Side-chain edits in an antibody Fv directed at the valyl-tRNA synthetase modifier

Target, the valyl-tRNA synthetase modifier: MQKIALVLSLLLISGANASGDNMEESLKIAKSFCSTNAECIDILSLQLDGAYEDGVRASKSKSEWNVLINRKTKQLNNLCDKAPNTEICFDYRNRLLEQYMRGLTN

Starting Fv: VH: QVQLVQSGAEVKKPGSSVKVSCKASGYSFLFYLDEWVRQAPGQGLEWMGIILMLNGRKDYNQRFKGRVTITADESTSTAYMELSSLRSEDTAVYYCARRPIFFSGYAALWGQGTLVTVSS VL: DIVMTQTPLSLSVTPGQPASISCRSSQSLVDDDDDTNFHWYLQKPGQSPQLLIYETSNRASGVPDRFSGSGSGTDFTLKISRVEAEDVGVYYCMQHLYSPYTFGQGTKLEIK

In silico complex, binder last:
Amino acid sequence: MQKIALVLSLLLISGANASGDNMEESLKIAKSFCSTNAECIDILSLQLDGAYEDGVRASKSKSEWNVLINRKTKQLNNLCDKAPNTEICFDYRNRLLEQYMRGLTN
Amino acid sequence: QVQLVQSGAEVKKPGSSVKVSCKASGYSFLFYLDEWVRQAPGQGLEWMGIILMLNGRKDYNQRFKGRVTITADESTSTAYMELSSLRSEDTAVYYCARRPIFFSGYAALWGQGTLVTVSS
Amino acid sequence: DIVMTQTPLSLSVTPGQPASISCRSSQSLVDDDDDTNFHWYLQKPGQSPQLLIYETSNRASGVPDRFSGSGSGTDFTLKISRVEAEDVGVYYCMQHLYSPYTFGQGTKLEIK
Repeated sequence: MQKIALVLSLLLISGANASGDNMEESLKIAKSFCSTNAECIDILSLQLDGAYEDGVRASKSKSEWNVLINRKTKQLNNLCDKAPNTEICFDYRNRLLEQYMRGLTN
Repeated sequence: QVQLVQSGAEVKKPGSSVKVSCKASGYSFLFYLDEWVRQAPGQGLEWMGIILMLNGRKDYNQRFKGRVTITADESTSTAYMELSSLRSEDTAVYYCARRPIFFSGYAALWGQGTLVTVSS
Repeated sequence: DIVMTQTPLSLSVTPGQPASISCRSSQSLVDDDDDTNFHWYLQKPGQSPQLLIYETSNRASGVPDRFSGSGSGTDFTLKISRVEAEDVGVYYCMQHLYSPYTFGQGTKLEIK
């Protein structure tokens, strides 16, 4: 949990672009990492929804979706380098990528 | 130690269809992308298509003119490639390949291959 | 389709000597974001292909440092600084940038 905050420096949160269904999923995922910590839930749910919206924006690109996924994995590759619990950080990184892929190929 | 295990060799008649399965064995890894490549006897590699396991989004090599269908069952970590209207030229070894999450590079894991022989 | 052309198609090398394989694409493989989606695979006798070099110059896990890749745009090279018996097989280049993704014809490496 404590090093999930390092994740924030690599993602641009695009504000209140949440859709109802995706924000609901983002909240559920955030709770699985944050338990009842409200500030943690707020931060992570916005990051996860932001990843989905980044995918939606990327879907308008001329680049093929497989190439965009590979690019996103490279962008996220170092996310967990300084995490005190790399296993939890890798799980969160996976969730960010899944949200991006859902937005990209929606 | 994840391995991709493909279904066994098949002998088919021209005009029929074949469906090859590819299952990830082991307990630990999610694979988001599954690709199919074939190799005719004594020849090189030919890319057939790709599927995103998460939601079934796919892209095909148009050289197959709609004869190929790739599907996935995420819950069993299994992908399928079906080739219809078989011809003798379709005799080949069919490989599946997958990119593990955050593996740098394309198609790091390959199945053992499935020989499909098309003969009258 | 992007055509990937390998030279030579066959290579016979004395153990301990270097080897070099070239691959040329019919189109530039650099996109607007300068991504490199060019890879080398090795298929040893009787085996499935295996990833050798990804994104032009990065060795896959477990690949010895005697293998190196370089190139950009349309021209790519795989080098083996000192060939060993285990290096026997067929080497394929591949572009994974523009669908349909395509392989070179293969270069068969044999020990002299």

The site is largely helical. The heavy chain covers a nonpolar surface formed by target residues Trp65, Ile69, Leu76, Leu97 and Met101, while the light chain meets polar target residues, including Glu64, Asn66, Arg71 and Lys74. Binder residues carry the prefix H: (heavy) or L: (light), target residues carry none, and numbering is sequential along each chain. All structures and outcomes are computed, and none has been checked by experiment. Each variant is made from the best design so far, called the parent.

1. Carrying isoleucine in place of H:Leu54, the binder is predicted to attach much less firmly. In CDR-H2, leucine rests against Met101 and Arg102, whereas isoleucine only grazes Glu98 and Met101. H:Tyr32 also loses its hold on Glu98 and Met101, although H:Phe31 now reaches Glu98. Branching nearer the backbone may fit this surface poorly.

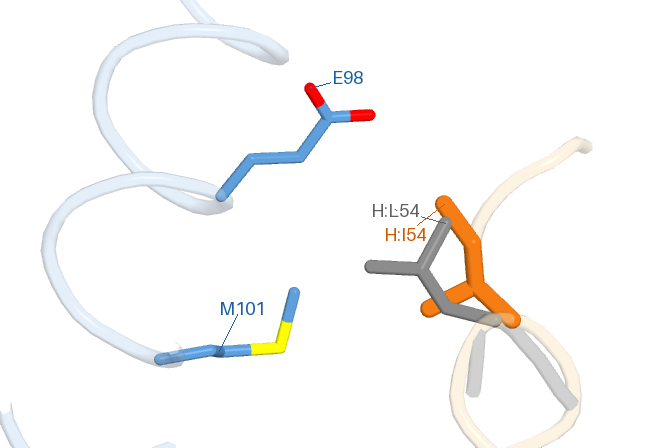
Isoleucine (orange) in place of H:Leu54 (gray, overlaid on the new pose), with target residues Glu98 and Met101 in blue. Here and below, any dashes link polar atoms that lie close in one sampled model; the text goes by what most predictions agree on, which may be fewer bonds.

2. With tryptophan in place of H:Leu52, tyrosine in place of H:Phe102 and threonine in place of L:Asp33, predicted binding is severely impaired. In the parent, the leucine lies against Trp65, Ile69, Met101 and Thr105, the phenylalanine covers the patch around Leu76 and Leu97, and the aspartate pairs with Arg71. The variant cannot be placed reliably, so crowding and lost charge pairing are only possible causes.

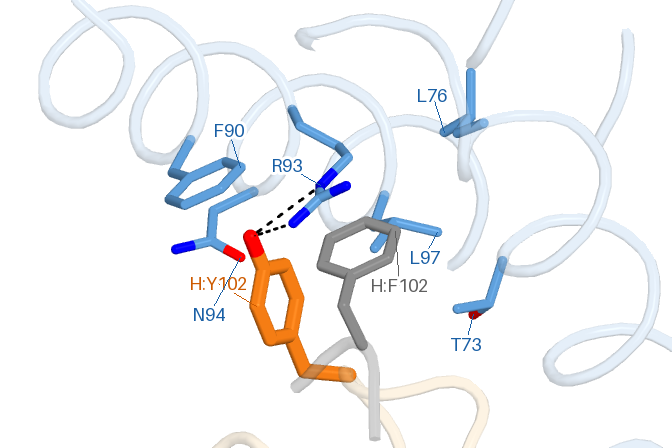
Tyrosine in place of H:Phe102, with target Thr73, Leu76, Arg93 and Leu97.

3. The binder with asparagine in place of H:Leu54 is expected to fall far short of the parent. Packing against Met101 and Arg102 gives way to faint contact with Glu98 and Met101. Asparagine is close to leucine in size, but its polar amide is probably a poor partner for methionine.

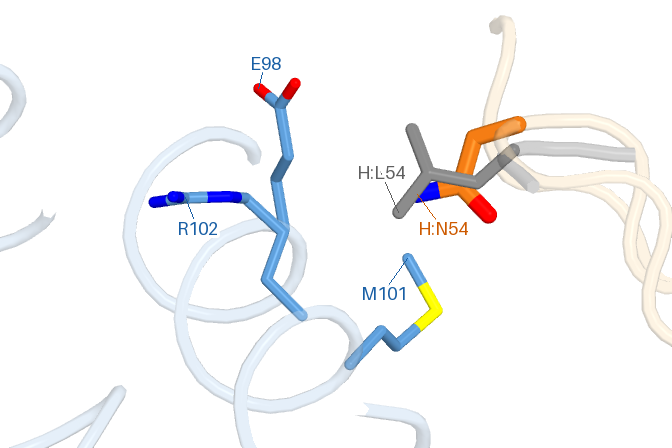
Asparagine in place of H:Leu54, with target Glu98, Met101 and Arg102.

4. Carrying glutamate in place of H:Ile101, tryptophan in place of H:Phe102 and threonine in place of L:Tyr101, the binder is predicted to attach less firmly. In CDR-H3, glutamate gives up isoleucine's contact with Asn94 and merely brushes Thr73, while tryptophan keeps only Arg93 from phenylalanine's broad patch. In CDR-L3, tyrosine's hydrogen bonds to Glu64 and Asn66 disappear, as does the backbone hydrogen bond from L:Ser99 to Glu64. Any of these losses could contribute.

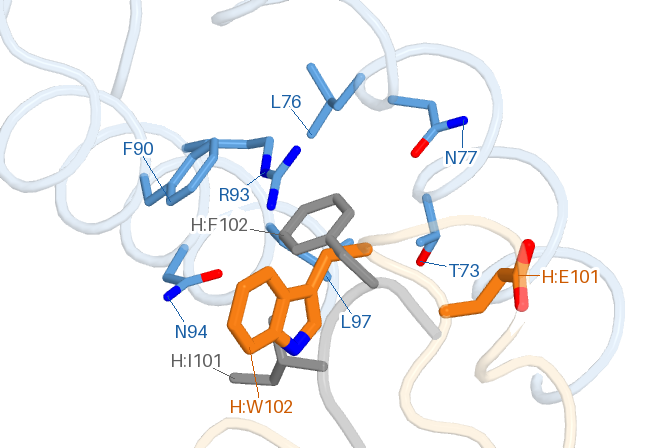
Tryptophan in place of H:Phe102 and glutamate in place of H:Ile101, with target Thr73, Arg93 and Asn94.

5. With methionine in place of H:Ile51, histidine in place of H:Leu52 and lysine in place of L:Tyr101, modelled binding is greatly impaired. The parent's isoleucine hardly reaches Trp65, so losing leucine's nonpolar packing or tyrosine's hydrogen bonds seems the likelier cause. No dependable complex emerges to settle the matter.

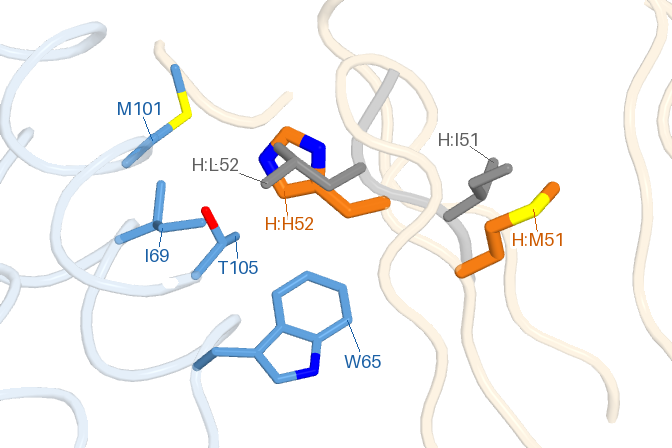
Histidine in place of H:Leu52 and methionine in place of H:Ile51, with target Trp65, Ile69, Met101 and Thr105.

6. The binder with lysine in place of H:Arg57, isoleucine in place of L:Thr36 and phenylalanine in place of L:Tyr101 is predicted to underperform the parent by a wide margin. In the parent, the arginine lies against Trp65 and Thr105, and the threonine has no lasting contact. Phenylalanine lacks the hydroxyl that tyrosine offers Glu64 and Asn66. That may matter, but the variant's position on the target is uncertain.

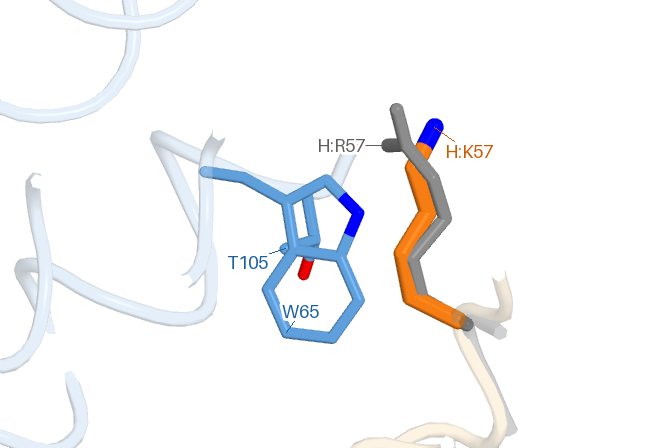
Lysine in place of H:Arg57, with target Trp65 and Thr105.

7. Carrying tyrosine in place of H:Asn55, lysine in place of L:Glu55 and asparagine in place of L:Tyr98, the binder is expected to attach far less firmly. In the parent, H:Asn55 hydrogen-bonds to Thr105, L:Glu55 engages Asn70 and Lys74, and L:Tyr98 skims Glu64. The charge reversal could turn a salt bridge with Lys74 into repulsion, although there is no trustworthy model of the new contacts.

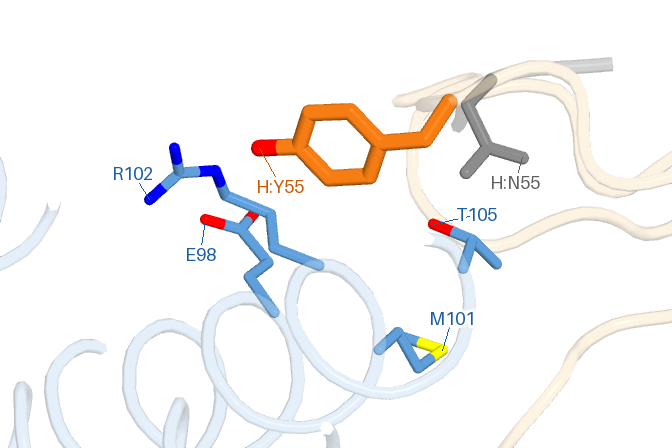
Tyrosine in place of H:Asn55, with target Met101, Arg102 and Thr105.

8. With lysine in place of H:Arg57 as the only edit, predicted binding is improved. Both side chains lie against Trp65 and Thr105, so the contacts do not explain the gain. The result suggests that variant 6 suffers from its light-chain edits or from the combination. This variant replaces the starting design as the parent.

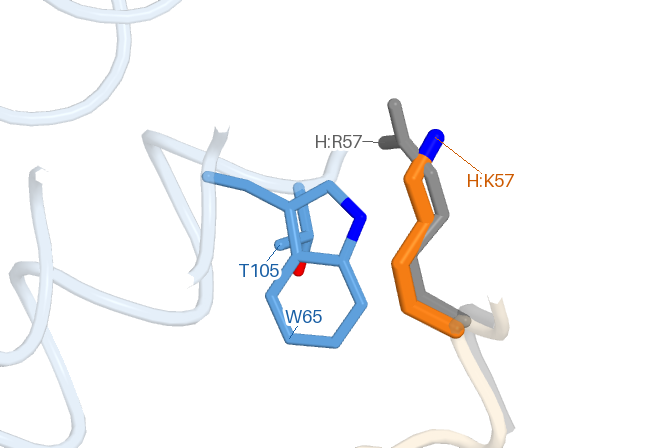
Lysine in place of H:Arg57, with target Trp65 and Thr105.

9. The binder with aspartate in place of L:His96 is computed to fall far below the parent. The CDR-L3 histidine lightly touches Asn66, Val67 and Asn70. Aspartate no longer reaches Asn70, and H:Ile50 loses its packing against Asn66. These changes seem small for the effect, and a negative charge may be costly in this setting.

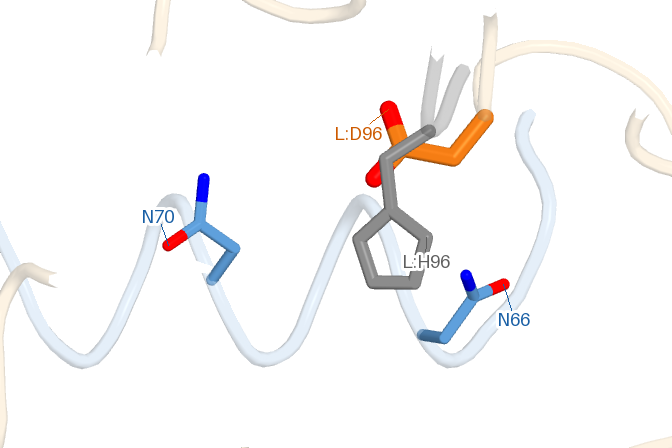
Aspartate in place of L:His96, with target Asn66 and Asn70.

10. Carrying phenylalanine in place of both H:Leu54 and L:Tyr98, and alanine in place of L:Tyr101, the binder is predicted to attach much less firmly. H:Phe54 extends leucine's contact with Met101 to Glu98 and Arg102, but H:Tyr32 loses Glu98 and H:Ile50 loses Asn66. Neither new light-chain residue keeps a stable contact, so L:Tyr101's hydrogen bonds are gone. The losses apparently outweigh the added packing.

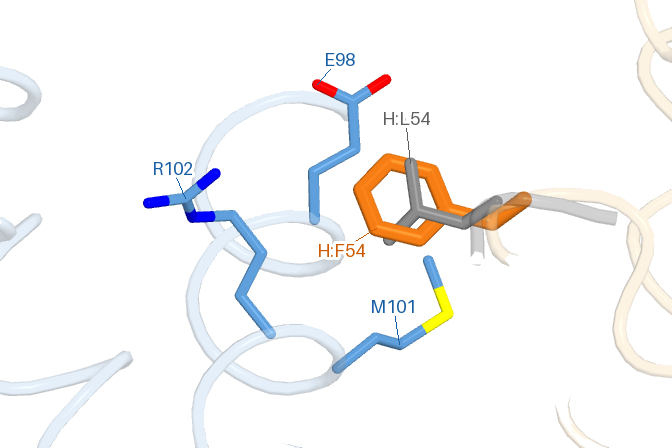
Phenylalanine in place of H:Leu54, with target Glu98, Met101 and Arg102.

11. With leucine in place of H:Tyr32, lysine in place of H:Ile50 and isoleucine in place of H:Lys57, modelled binding is sharply impaired. Leucine cannot supply tyrosine's hydrogen bond to Glu98, a charge arrives where H:Ile50 meets Trp65 and Asn66, and the lysine from variant 8 is removed. Each is a plausible cause, but the new interface is unresolved.

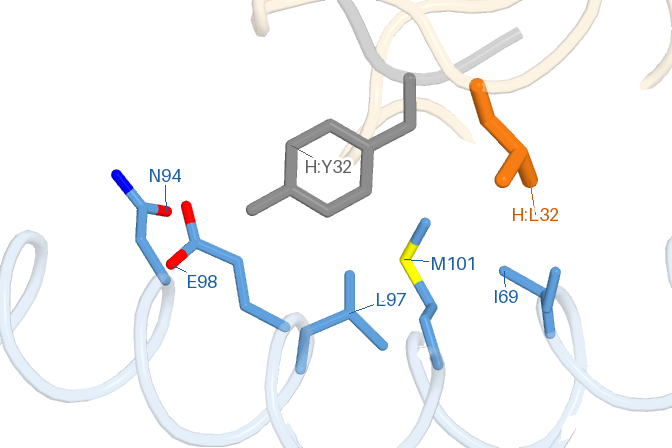
Leucine in place of H:Tyr32, with target Leu97, Glu98 and Met101.

12. The binder with glutamine in place of H:Arg99 is predicted to roughly match the parent. This CDR-H3 arginine hydrogen-bonds to Asn70 in the parent, whereas glutamine finds no consistent partner. New packing of L:Thr36 against Lys74 and L:Tyr101 against Asn66 may compensate. The parent is retained.

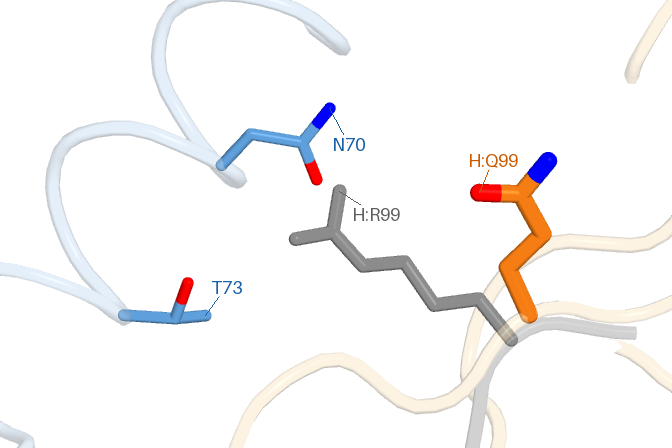
Glutamine in place of H:Arg99, with target Asn70 and Thr73.

13. Carrying arginine in place of both H:Leu30 and L:Tyr98, and glutamine in place of H:Arg99, the binder is expected to attach more firmly. L:Arg98 exchanges tyrosine's slight contact with Glu64 for a hydrogen bond to the Lys62 backbone. H:Arg30 just reaches Glu98, where leucine had no stable contact, and H:Gln99 only brushes Asn70. L:Tyr101 gains packing against Asn66, while L:Leu97 leaves Val67. Since the glutamine alone is about neutral, one or both new arginines probably contribute. This variant becomes the parent.

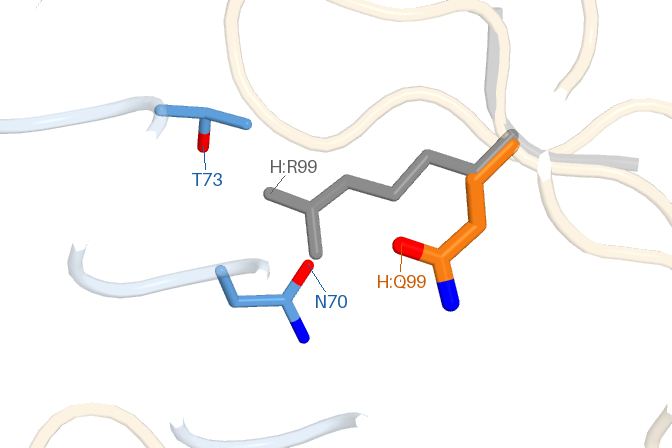
Glutamine in place of H:Arg99, with target Asn70 and Thr73.

14. With leucine in place of H:Phe102, predicted binding is impaired. The ring spans Thr73, Leu76, Asn77, Arg93 and Leu97, whereas leucine only grazes Asn94. Nonpolar character alone seems insufficient, and the patch probably favors phenylalanine's size and flat shape.

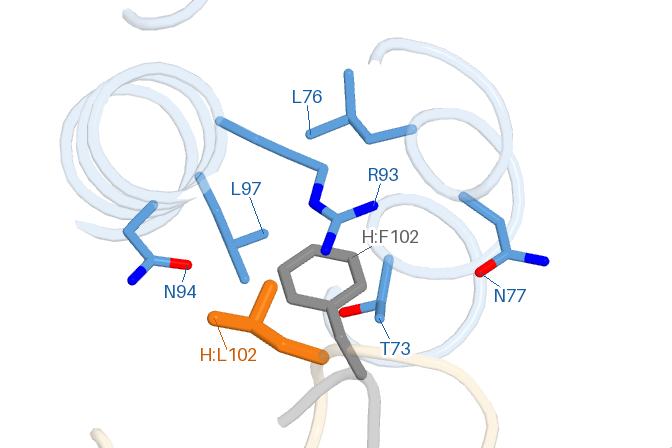
Leucine in place of H:Phe102, with target Thr73, Leu76, Arg93, Asn94 and Leu97.

15. The binder with leucine in place of H:Phe31, phenylalanine in place of H:Leu54 and glutamate in place of L:Asp33 is predicted to underperform the parent. H:Leu31 gains Asn94, H:Phe54 adds Arg102 to Glu98 and Met101, and H:Ile101 gains Met101. Neither L:Asp33 nor its replacement holds a contact. H:Tyr32, however, loses its packing against Leu97, Glu98 and Met101. As in variant 10, the new ring may compete with this tyrosine.

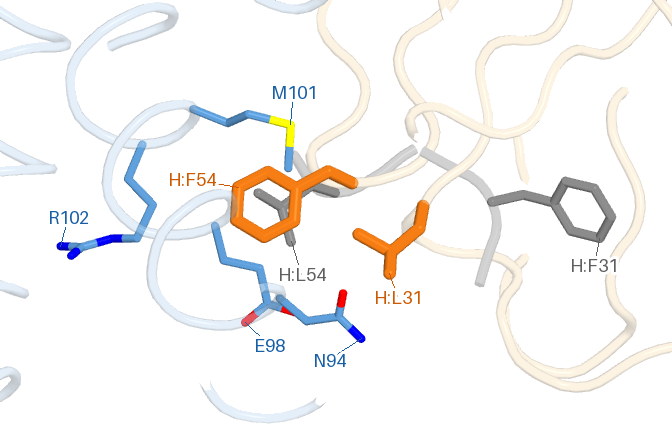
Phenylalanine in place of H:Leu54 and leucine in place of H:Phe31, with target Asn94, Glu98, Met101 and Arg102.

The best design is variant 13, which carries H:Arg30, H:Lys57, H:Gln99 and L:Arg98. Its interface is modelled with confidence, and its predicted binding is far better than that of the starting Fv.

Final Fv: VH: QVQLVQSGAEVKKPGSSVKVSCKASGYSFRFYLDEWVRQAPGQGLEWMGIILMLNGKKDYNQRFKGRVTITADESTSTAYMELSSLRSEDTAVYYCARQPIFFSGYAALWGQGTLVTVSS VL: DIVMTQTPLSLSVTPGQPASISCRSSQSLVDDDDDTNFHWYLQKPGQSPQLLIYETSNRASGVPDRFSGSGSGTDFTLKISRVEAEDVGVYYCMQHLRSPYTFGQGTKLEIK

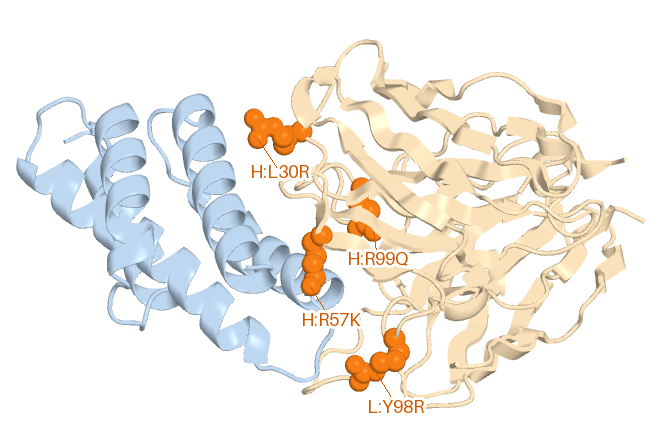
The final complex, with the target pale blue, the binder pale orange and side chains that differ from the start as orange spheres.

The predictions favor a closely fitted nonpolar core. Single edits support leucine at H:54 against Met101 and phenylalanine at H:102 against Leu76 and Leu97. At H:57, beside Trp65 and Thr105, lysine is preferred to arginine. H:Ile50 and H:Leu52 cover Trp65, while H:Tyr32 and L:Tyr101 combine packing with hydrogen bonds, the first to Glu98 and the second to Glu64 and Asn66. These four appear worth keeping, although they are edited only in combinations.

Around this core, the models favor acidic side chains facing Arg71 and Lys74, supplied in the final design by L:Asp31, L:Asp34 and L:Glu55, and possibly a long hydrogen-bond donor at L:98. H:99 accepts arginine or glutamine. The predictions argue against aspartate at L:96, isoleucine or asparagine at H:54 and leucine at H:102. More tentatively, they disfavor extra bulk or charge in the core, particularly where new contacts come at the expense of H:Tyr32.